# Reading a binding site on Immunity protein 53

A tyrosine sat on one strand of our site, near two phenylalanines and several aspartates. The target was Immunity protein 53 from Mycobacteriales, possibly just one domain of it, and the binder was an 89-residue miniprotein.

Target sequence: MSDDTEVLSTDARLRGHVFYVDGDWFFDVDWVRPDGTRDTDINSYEYGLIDPGPDPRLSGMRIVERIISEFDEKYRDLPYGSPRP

Starting binder: MLKFLFRLQPSEVADPEAAAEKVRRIVEENPGRRVRVYFQVLLPGGDVSRQSPPPPDLQAEVDELRAVLAELAADPDVDIRVLVFDQPR

The structures, and the effect of every sequence change, were computed rather than measured. At the outset, three binder strands and neighbouring loops faced the target. Each candidate made replacements in the best design so far and was compared with it.

## 1. R81M

R81M seemed, in the predictions, to hurt binding. On the binder's third strand, R81 had formed a salt bridge with target D22. Methionine still rested against that aspartate, but had no charge to offer it, which probably explained the loss.

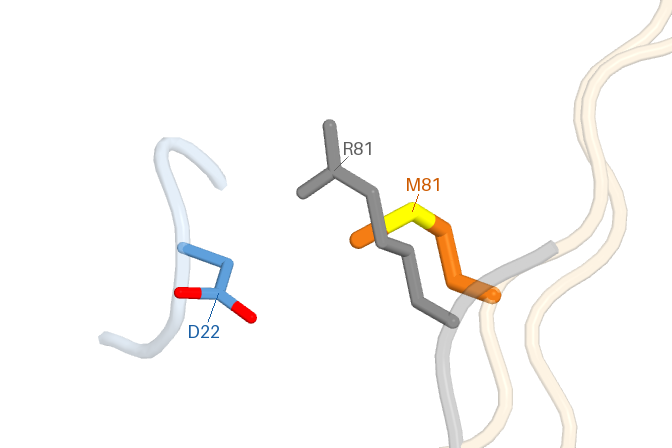
R81M beside target D22, with the old side chain gray, the new one orange and target residues blue. Each close-up shows one of several predicted models, with close polar atoms joined by dashes; the text goes by what most predictions agree on, which may be fewer bonds.

## 2. F4I/L5M/Q51Y

With F4I/L5M/Q51Y, predicted affinity fell sharply. On the binder's first strand, L5 had lain against target F26, Y47, G48 and L49, while F4 only grazed target L49. Binder Q51, in a loop, had no lasting contact. The candidate yielded no reliable pose, so we could not tell which replacement was responsible.

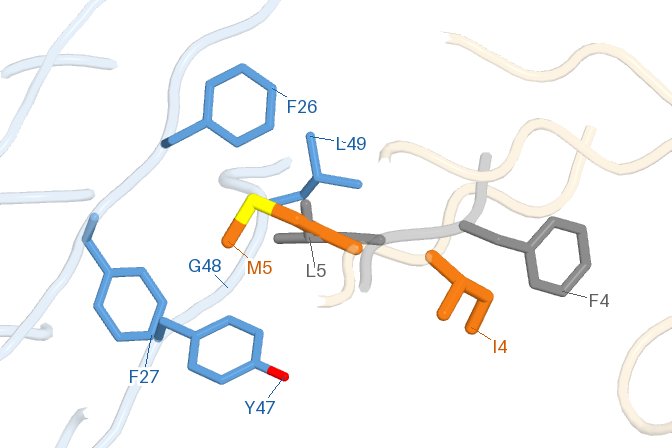
L5M and F4I, with target F26, Y47, G48 and L49.

## 3. R81I

Predicted binding after R81I was worse than that of the best design so far. Isoleucine hardly reached target D22. Two different hydrophobic side chains had now fallen short of arginine, suggesting that this position needed the charge pairing.

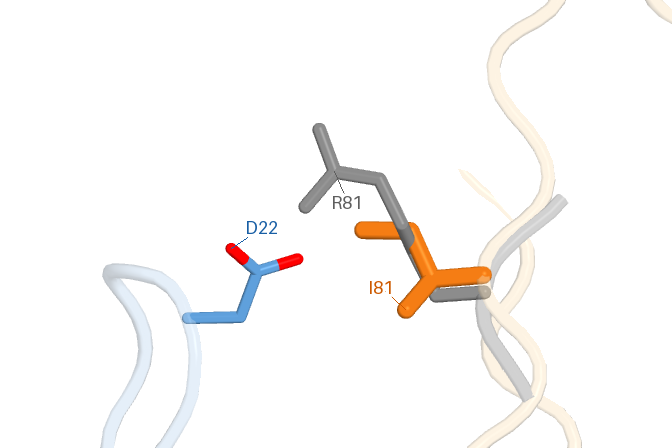
R81I near target D22.

## 4. R36N/V48R/D86E

When introduced together, R36N/V48R/D86E impaired modelled binding. Asparagine on the binder's second strand gave up the salt bridge from R36 to target D24. In the loops, binder position 48 went from brushing target R38 to brushing target D3, and position 86 stayed unengaged. The pose moved, and binder R81 took up a bridge to target D24. Losing R36 was a plausible cause, though it was never tested alone.

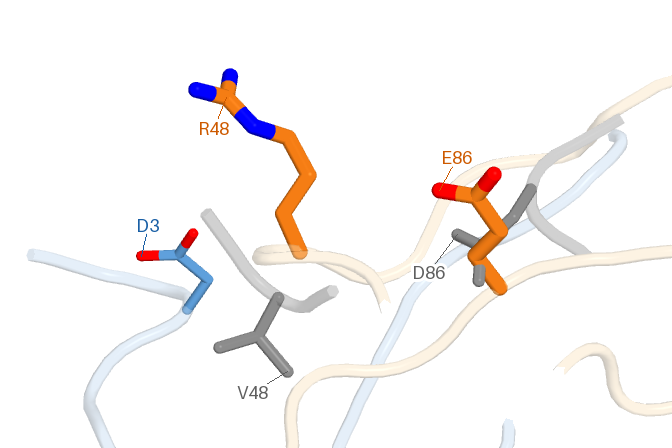
V48R and D86E with target D3, the old binder laid onto the new pose.

## 5. L5H/D47L/R81L

L5H/D47L/R81L appeared to hurt computed binding badly. The more polar histidine kept most of binder L5's neighbours but lost target G48. Leucine at binder loop position 47 only skimmed target R15 and G36. Leucine at 81 gave up the bridge to target D22, echoing earlier losses, although binder R36 picked up that aspartate. The replacements' separate costs remained unknown.

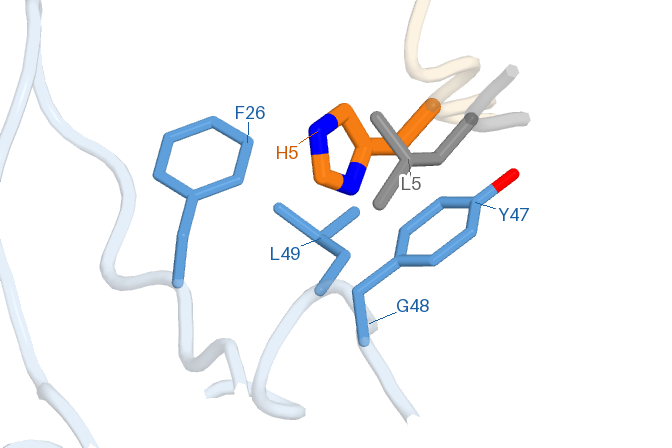
L5H among target F26, Y47, G48 and L49.

## 6. L42E

L42E lowered predicted affinity. This binder loop leucine had leaned on target T40. Glutamate found a salt bridge with target R38, but also came close to the negative charge of target D28. Repulsion and lost packing presumably outweighed the new bridge.

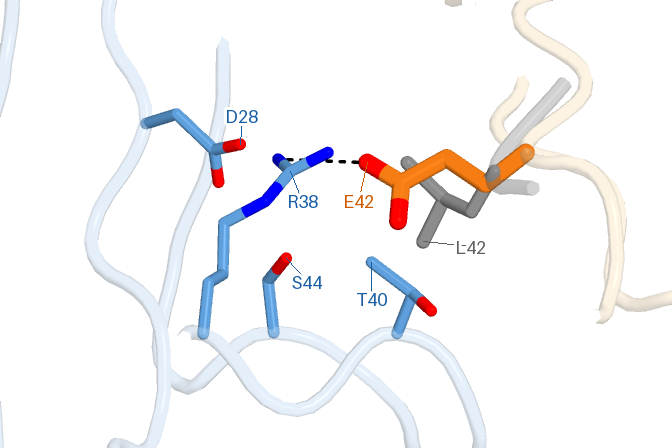
L42E with target D28, R38, T40 and S44.

## 7. R7Q/L43K/L83F

After R7Q/L43K/L83F, predicted binding was better than that of the starting design, and we carried all three replacements forward.

On the binder's first strand, glutamine surrendered arginine's salt bridges to target D28 and D30. It kept the contacts with target S44 and Y47, and added a hydrogen bond to the S44 backbone. Binder K43, in a loop, paired backbone to backbone with target T40. On the third strand, L83 had touched only target V21, whereas phenylalanine also reached target F19 and F26, a natural setting for an aromatic ring.

The pose shifted too, letting binder Q40 hydrogen-bond to target D28 and binder L42 settle against target I42. No single replacement could claim the gain.

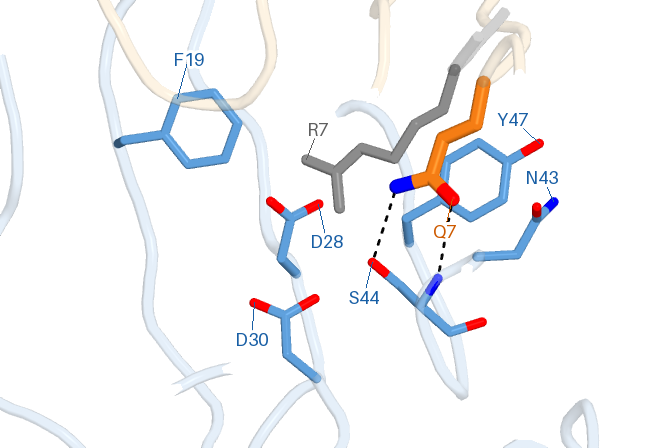
R7Q with target D28, D30, N43, S44 and Y47.

## 8. F6L/Y38H/F83K

Introducing F6L/Y38H/F83K severely impaired modelled binding. Position 6, on the binder's first strand, only brushed target Y47 either way. On the second strand, histidine kept Y38's hydrogen bond to target D24 but lost target L49 and the D22 backbone. Lysine at 83 retained target V21 and lost F19 and F26, and the pose changed. Poorer cover of this hydrophobic surface was a likely reason.

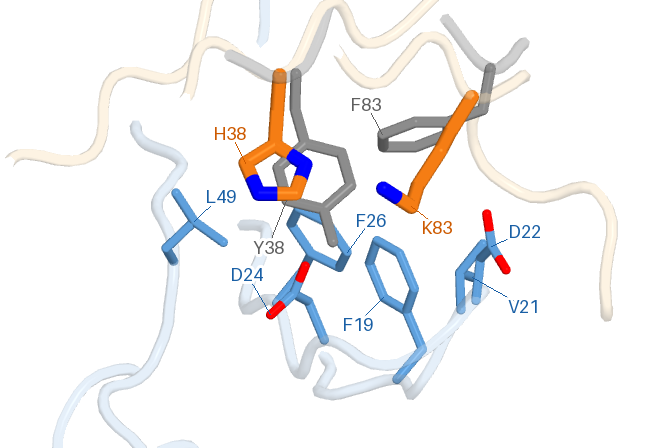
Y38H and F83K with target F19, V21, D22, D24, F26 and L49.

## 9. K3E

K3E seemed very damaging to predicted binding. Lysine on the binder's first strand had lain against target D24 and formed a salt bridge with it. With glutamate, no dependable pose emerged. Reversing the charge most likely turned attraction into repulsion.

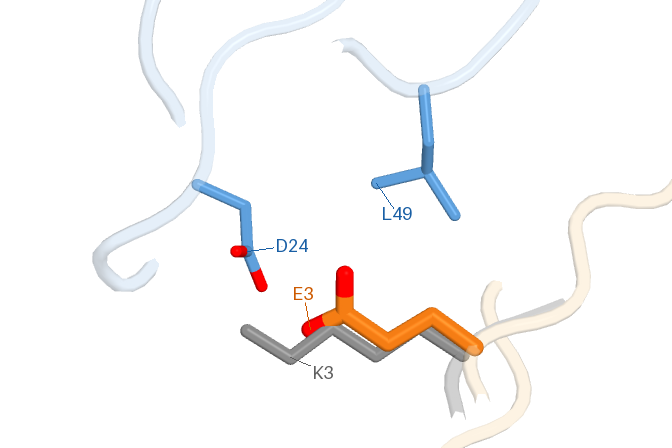
K3E near target D24 and L49, the variant laid onto the earlier design's pose.

## 10. Q87E

With Q87E, predicted affinity stayed about level, and the replacement was not kept. This binder loop glutamine had no steady partner, while glutamate formed a salt bridge with target R38. The new contact did not explain the flat result, a reminder that a salt bridge need not bring a net gain.

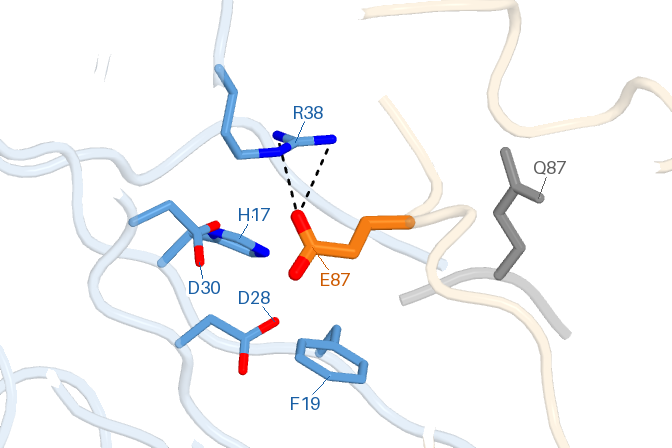
Q87E with target H17, D28, D30 and R38.

## 11. Q40F

Computed binding after Q40F was weaker than that of the best design so far. On the binder's second strand, phenylalanine traded the hydrogen bond to target D28 for packing against target F19 and F26. The pose shifted, and binder F83 lost those same rings. The two binder phenylalanines apparently competed for one patch.

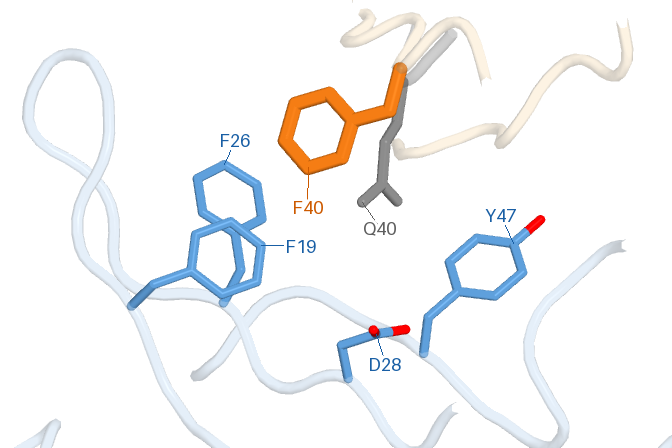
Q40F with target F19, F26, D28 and Y47.

## 12. Q7L

Placed in this binder, Q7L greatly impaired predicted binding. Leucine still lay against target Y47, but the hydrogen bonds to target S44 and Y47 disappeared. Binder L42 also came away from target I42 and N43. Position 7 seemed to need a side chain that could hydrogen-bond as well as pack.

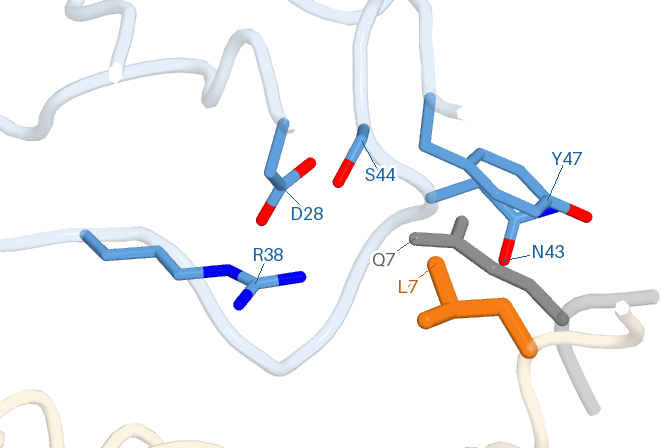
Q7L with target N43, S44 and Y47.

## 13. F6L/K43A/D86A

F6L/K43A/D86A seemed to matter little for modelled binding, and was left behind. Binder position 6 still just grazed target Y47. Alanine at 43 lost the backbone hydrogen bonds to target T40. Binder D86, which by now hydrogen-bonded to target H17 and bridged to R38, lost both as alanine.

In the shifted pose, binder K3 reached target L49, and binder Q9 reached target D41 and I42, perhaps compensating. The result also made F6L an unlikely main cause of the drop in candidate 8.

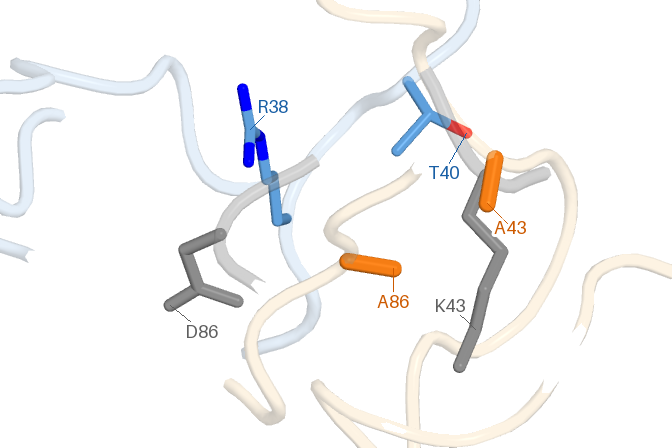
D86A and K43A with target R38 and T40, the old binder laid onto the new pose.

## 14. L5A

L5A roughly preserved predicted affinity, and leucine stayed in place. Alanine lost target F26 and G48 but still touched Y47 and L49, while binder Q40 turned from target D28 to Y47. Despite its many neighbours, leucine's bulk appeared dispensable, possibly because nearby residues adjusted.

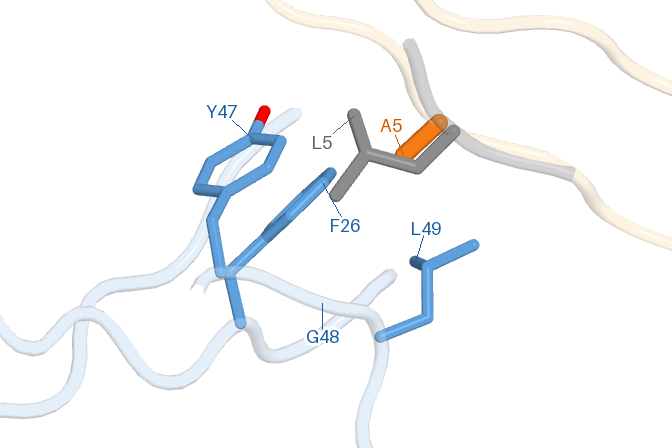
L5A with target F26, Y47, G48 and L49.

## 15. F85L

Predicted binding after F85L surpassed that of the best design so far, so we carried it forward. In the loop after the binder's third strand, phenylalanine had pressed against target D30, R38 and T40. Leucine touched only T40. Contacts alone did not explain the gain, though a smaller side chain may have fitted more easily beside those charged residues.

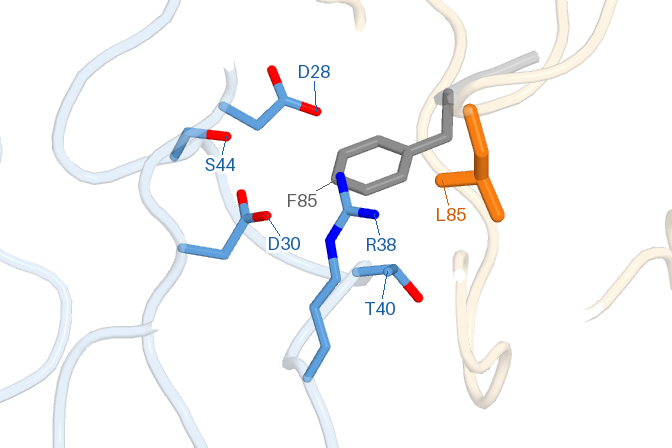
F85L with target D30, R38 and T40.

## 16. K3H/Q40Y/K43H

Together, K3H/Q40Y/K43H heavily impaired computed binding. Histidine at binder position 3 exchanged the salt bridge to target D24 for contact with L49. Tyrosine at 40 reached target F19 and hydrogen-bonded to D28 and R38, while histidine at 43 scarcely met target T40. The pose moved. The lost charge and the bulky ring at 40 both recalled earlier setbacks, but neither was isolated here.

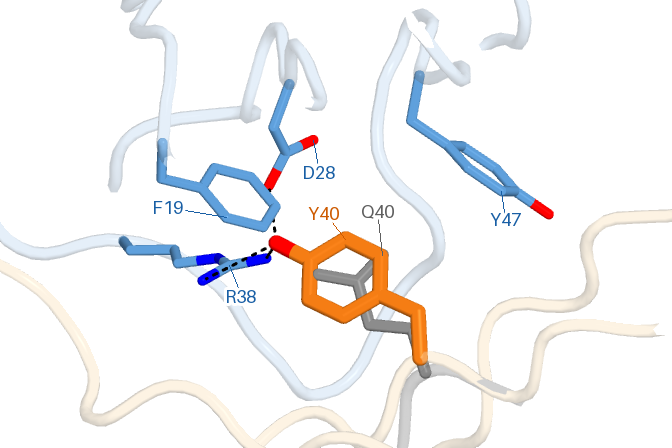
Q40Y with target F19, D28, R38 and Y47.

## 17. Y38H/P44Y/R81H

Y38H/P44Y/R81H looked very harmful to predicted binding. Histidine at binder position 38 again lost target L49 and the D22 backbone, and histidine at 81 touched target D22 without a salt bridge. In a binder loop, tyrosine packed against target D41, which P44 had only skimmed. Binder R36 also let go of the D22 backbone, so a weakened hold on that target loop may have contributed.

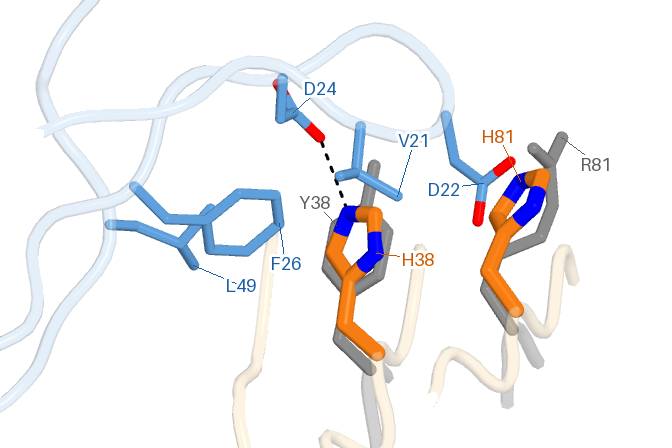
Y38H and R81H with target D22, D24, F26 and L49.

## 18. Q7I/K43M/P88T

Under Q7I/K43M/P88T, predicted affinity dropped steeply. Isoleucine kept binder Q7's packing and backbone hydrogen bond with target Y47, but lost the hydrogen bonds to target N43 and S44. Methionine at 43 lost the backbone pairing with target T40, and threonine lost loop residue P88's faint touch on target V21. The pose shifted as well. Given Q7L, position 7 was the leading suspect.

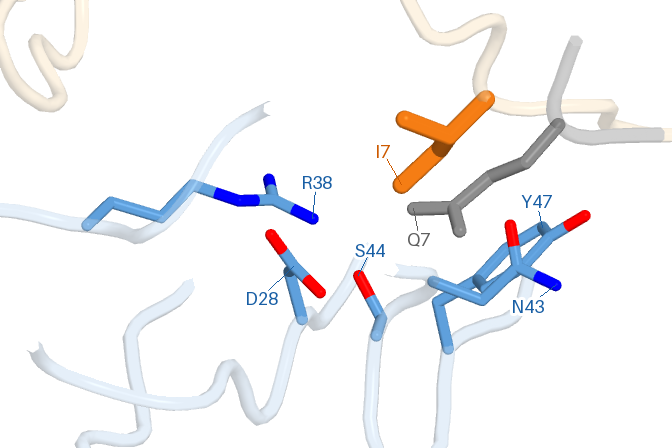
Q7I with target N43, S44 and Y47.

## 19. L85N

Modelled binding after L85N fell below that of the best design so far. Asparagine traded packing on target T40 for a hydrogen bond to target D28, and binder K43 lost its backbone-to-backbone bond with T40. With leucine outperforming both phenylalanine and asparagine, a medium-sized hydrophobic side chain seemed the best fit.

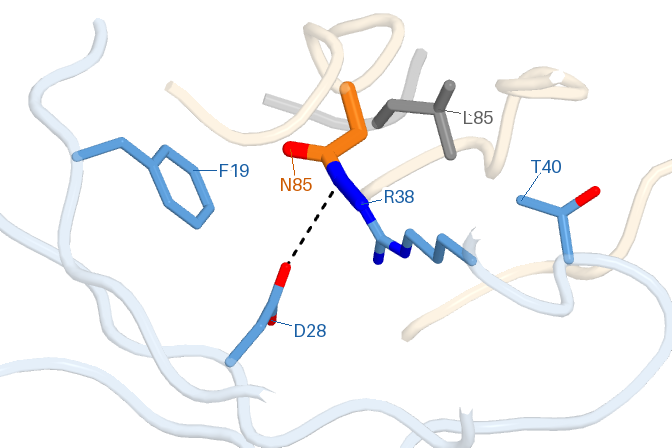
L85N with target D28, R38 and T40.

## What the target asked of a binder

The best design overall was candidate 15, carrying R7Q/L43K/L83F/F85L. It had a confidently modelled interface and was predicted to bind better than the start.

Final binder: MLKFLFQLQPSEVADPEAAAEKVRRIVEENPGRRVRVYFQVLKPGGDVSRQSPPPPDLQAEVDELRAVLAELAADPDVDIRVFVLDQPR

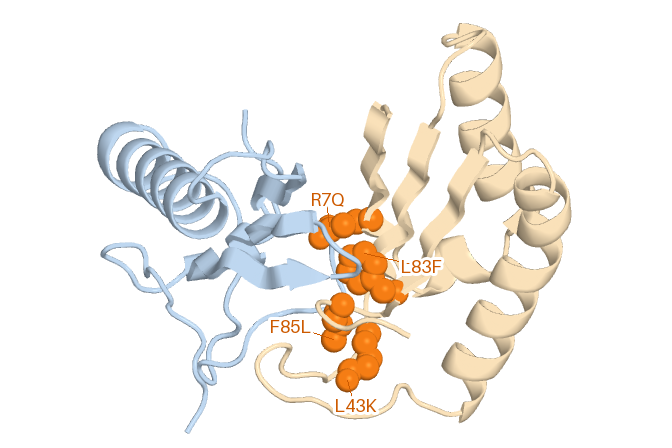
The whole final complex, target pale blue and binder pale orange, with side chains that differ from the start as orange spheres.

The predictions favored positive charge facing target D22 and D24, supplied by binder K3 and R81, and probably R36. They favored a hydrogen-bonding glutamine at binder position 7, beside target N43, S44 and Y47, and another at 40, facing target D28. Binder Y38 and F83 covered the hydrophobic surface of target F19, V21, F26 and L49, although the evidence for those rings came only from combined replacements. Leucine suited binder position 42, against target I42 and N43, and position 85, against target T40.

Binder positions 5 and 87 tolerated the single replacements tried, and 6, 43 and 86 tolerated a joint change. The predictions argued against acids at binder positions 3 and 42, hydrophobic side chains at 7 and 81, an aromatic ring at 40, and either a bulky ring or a small polar side chain at 85.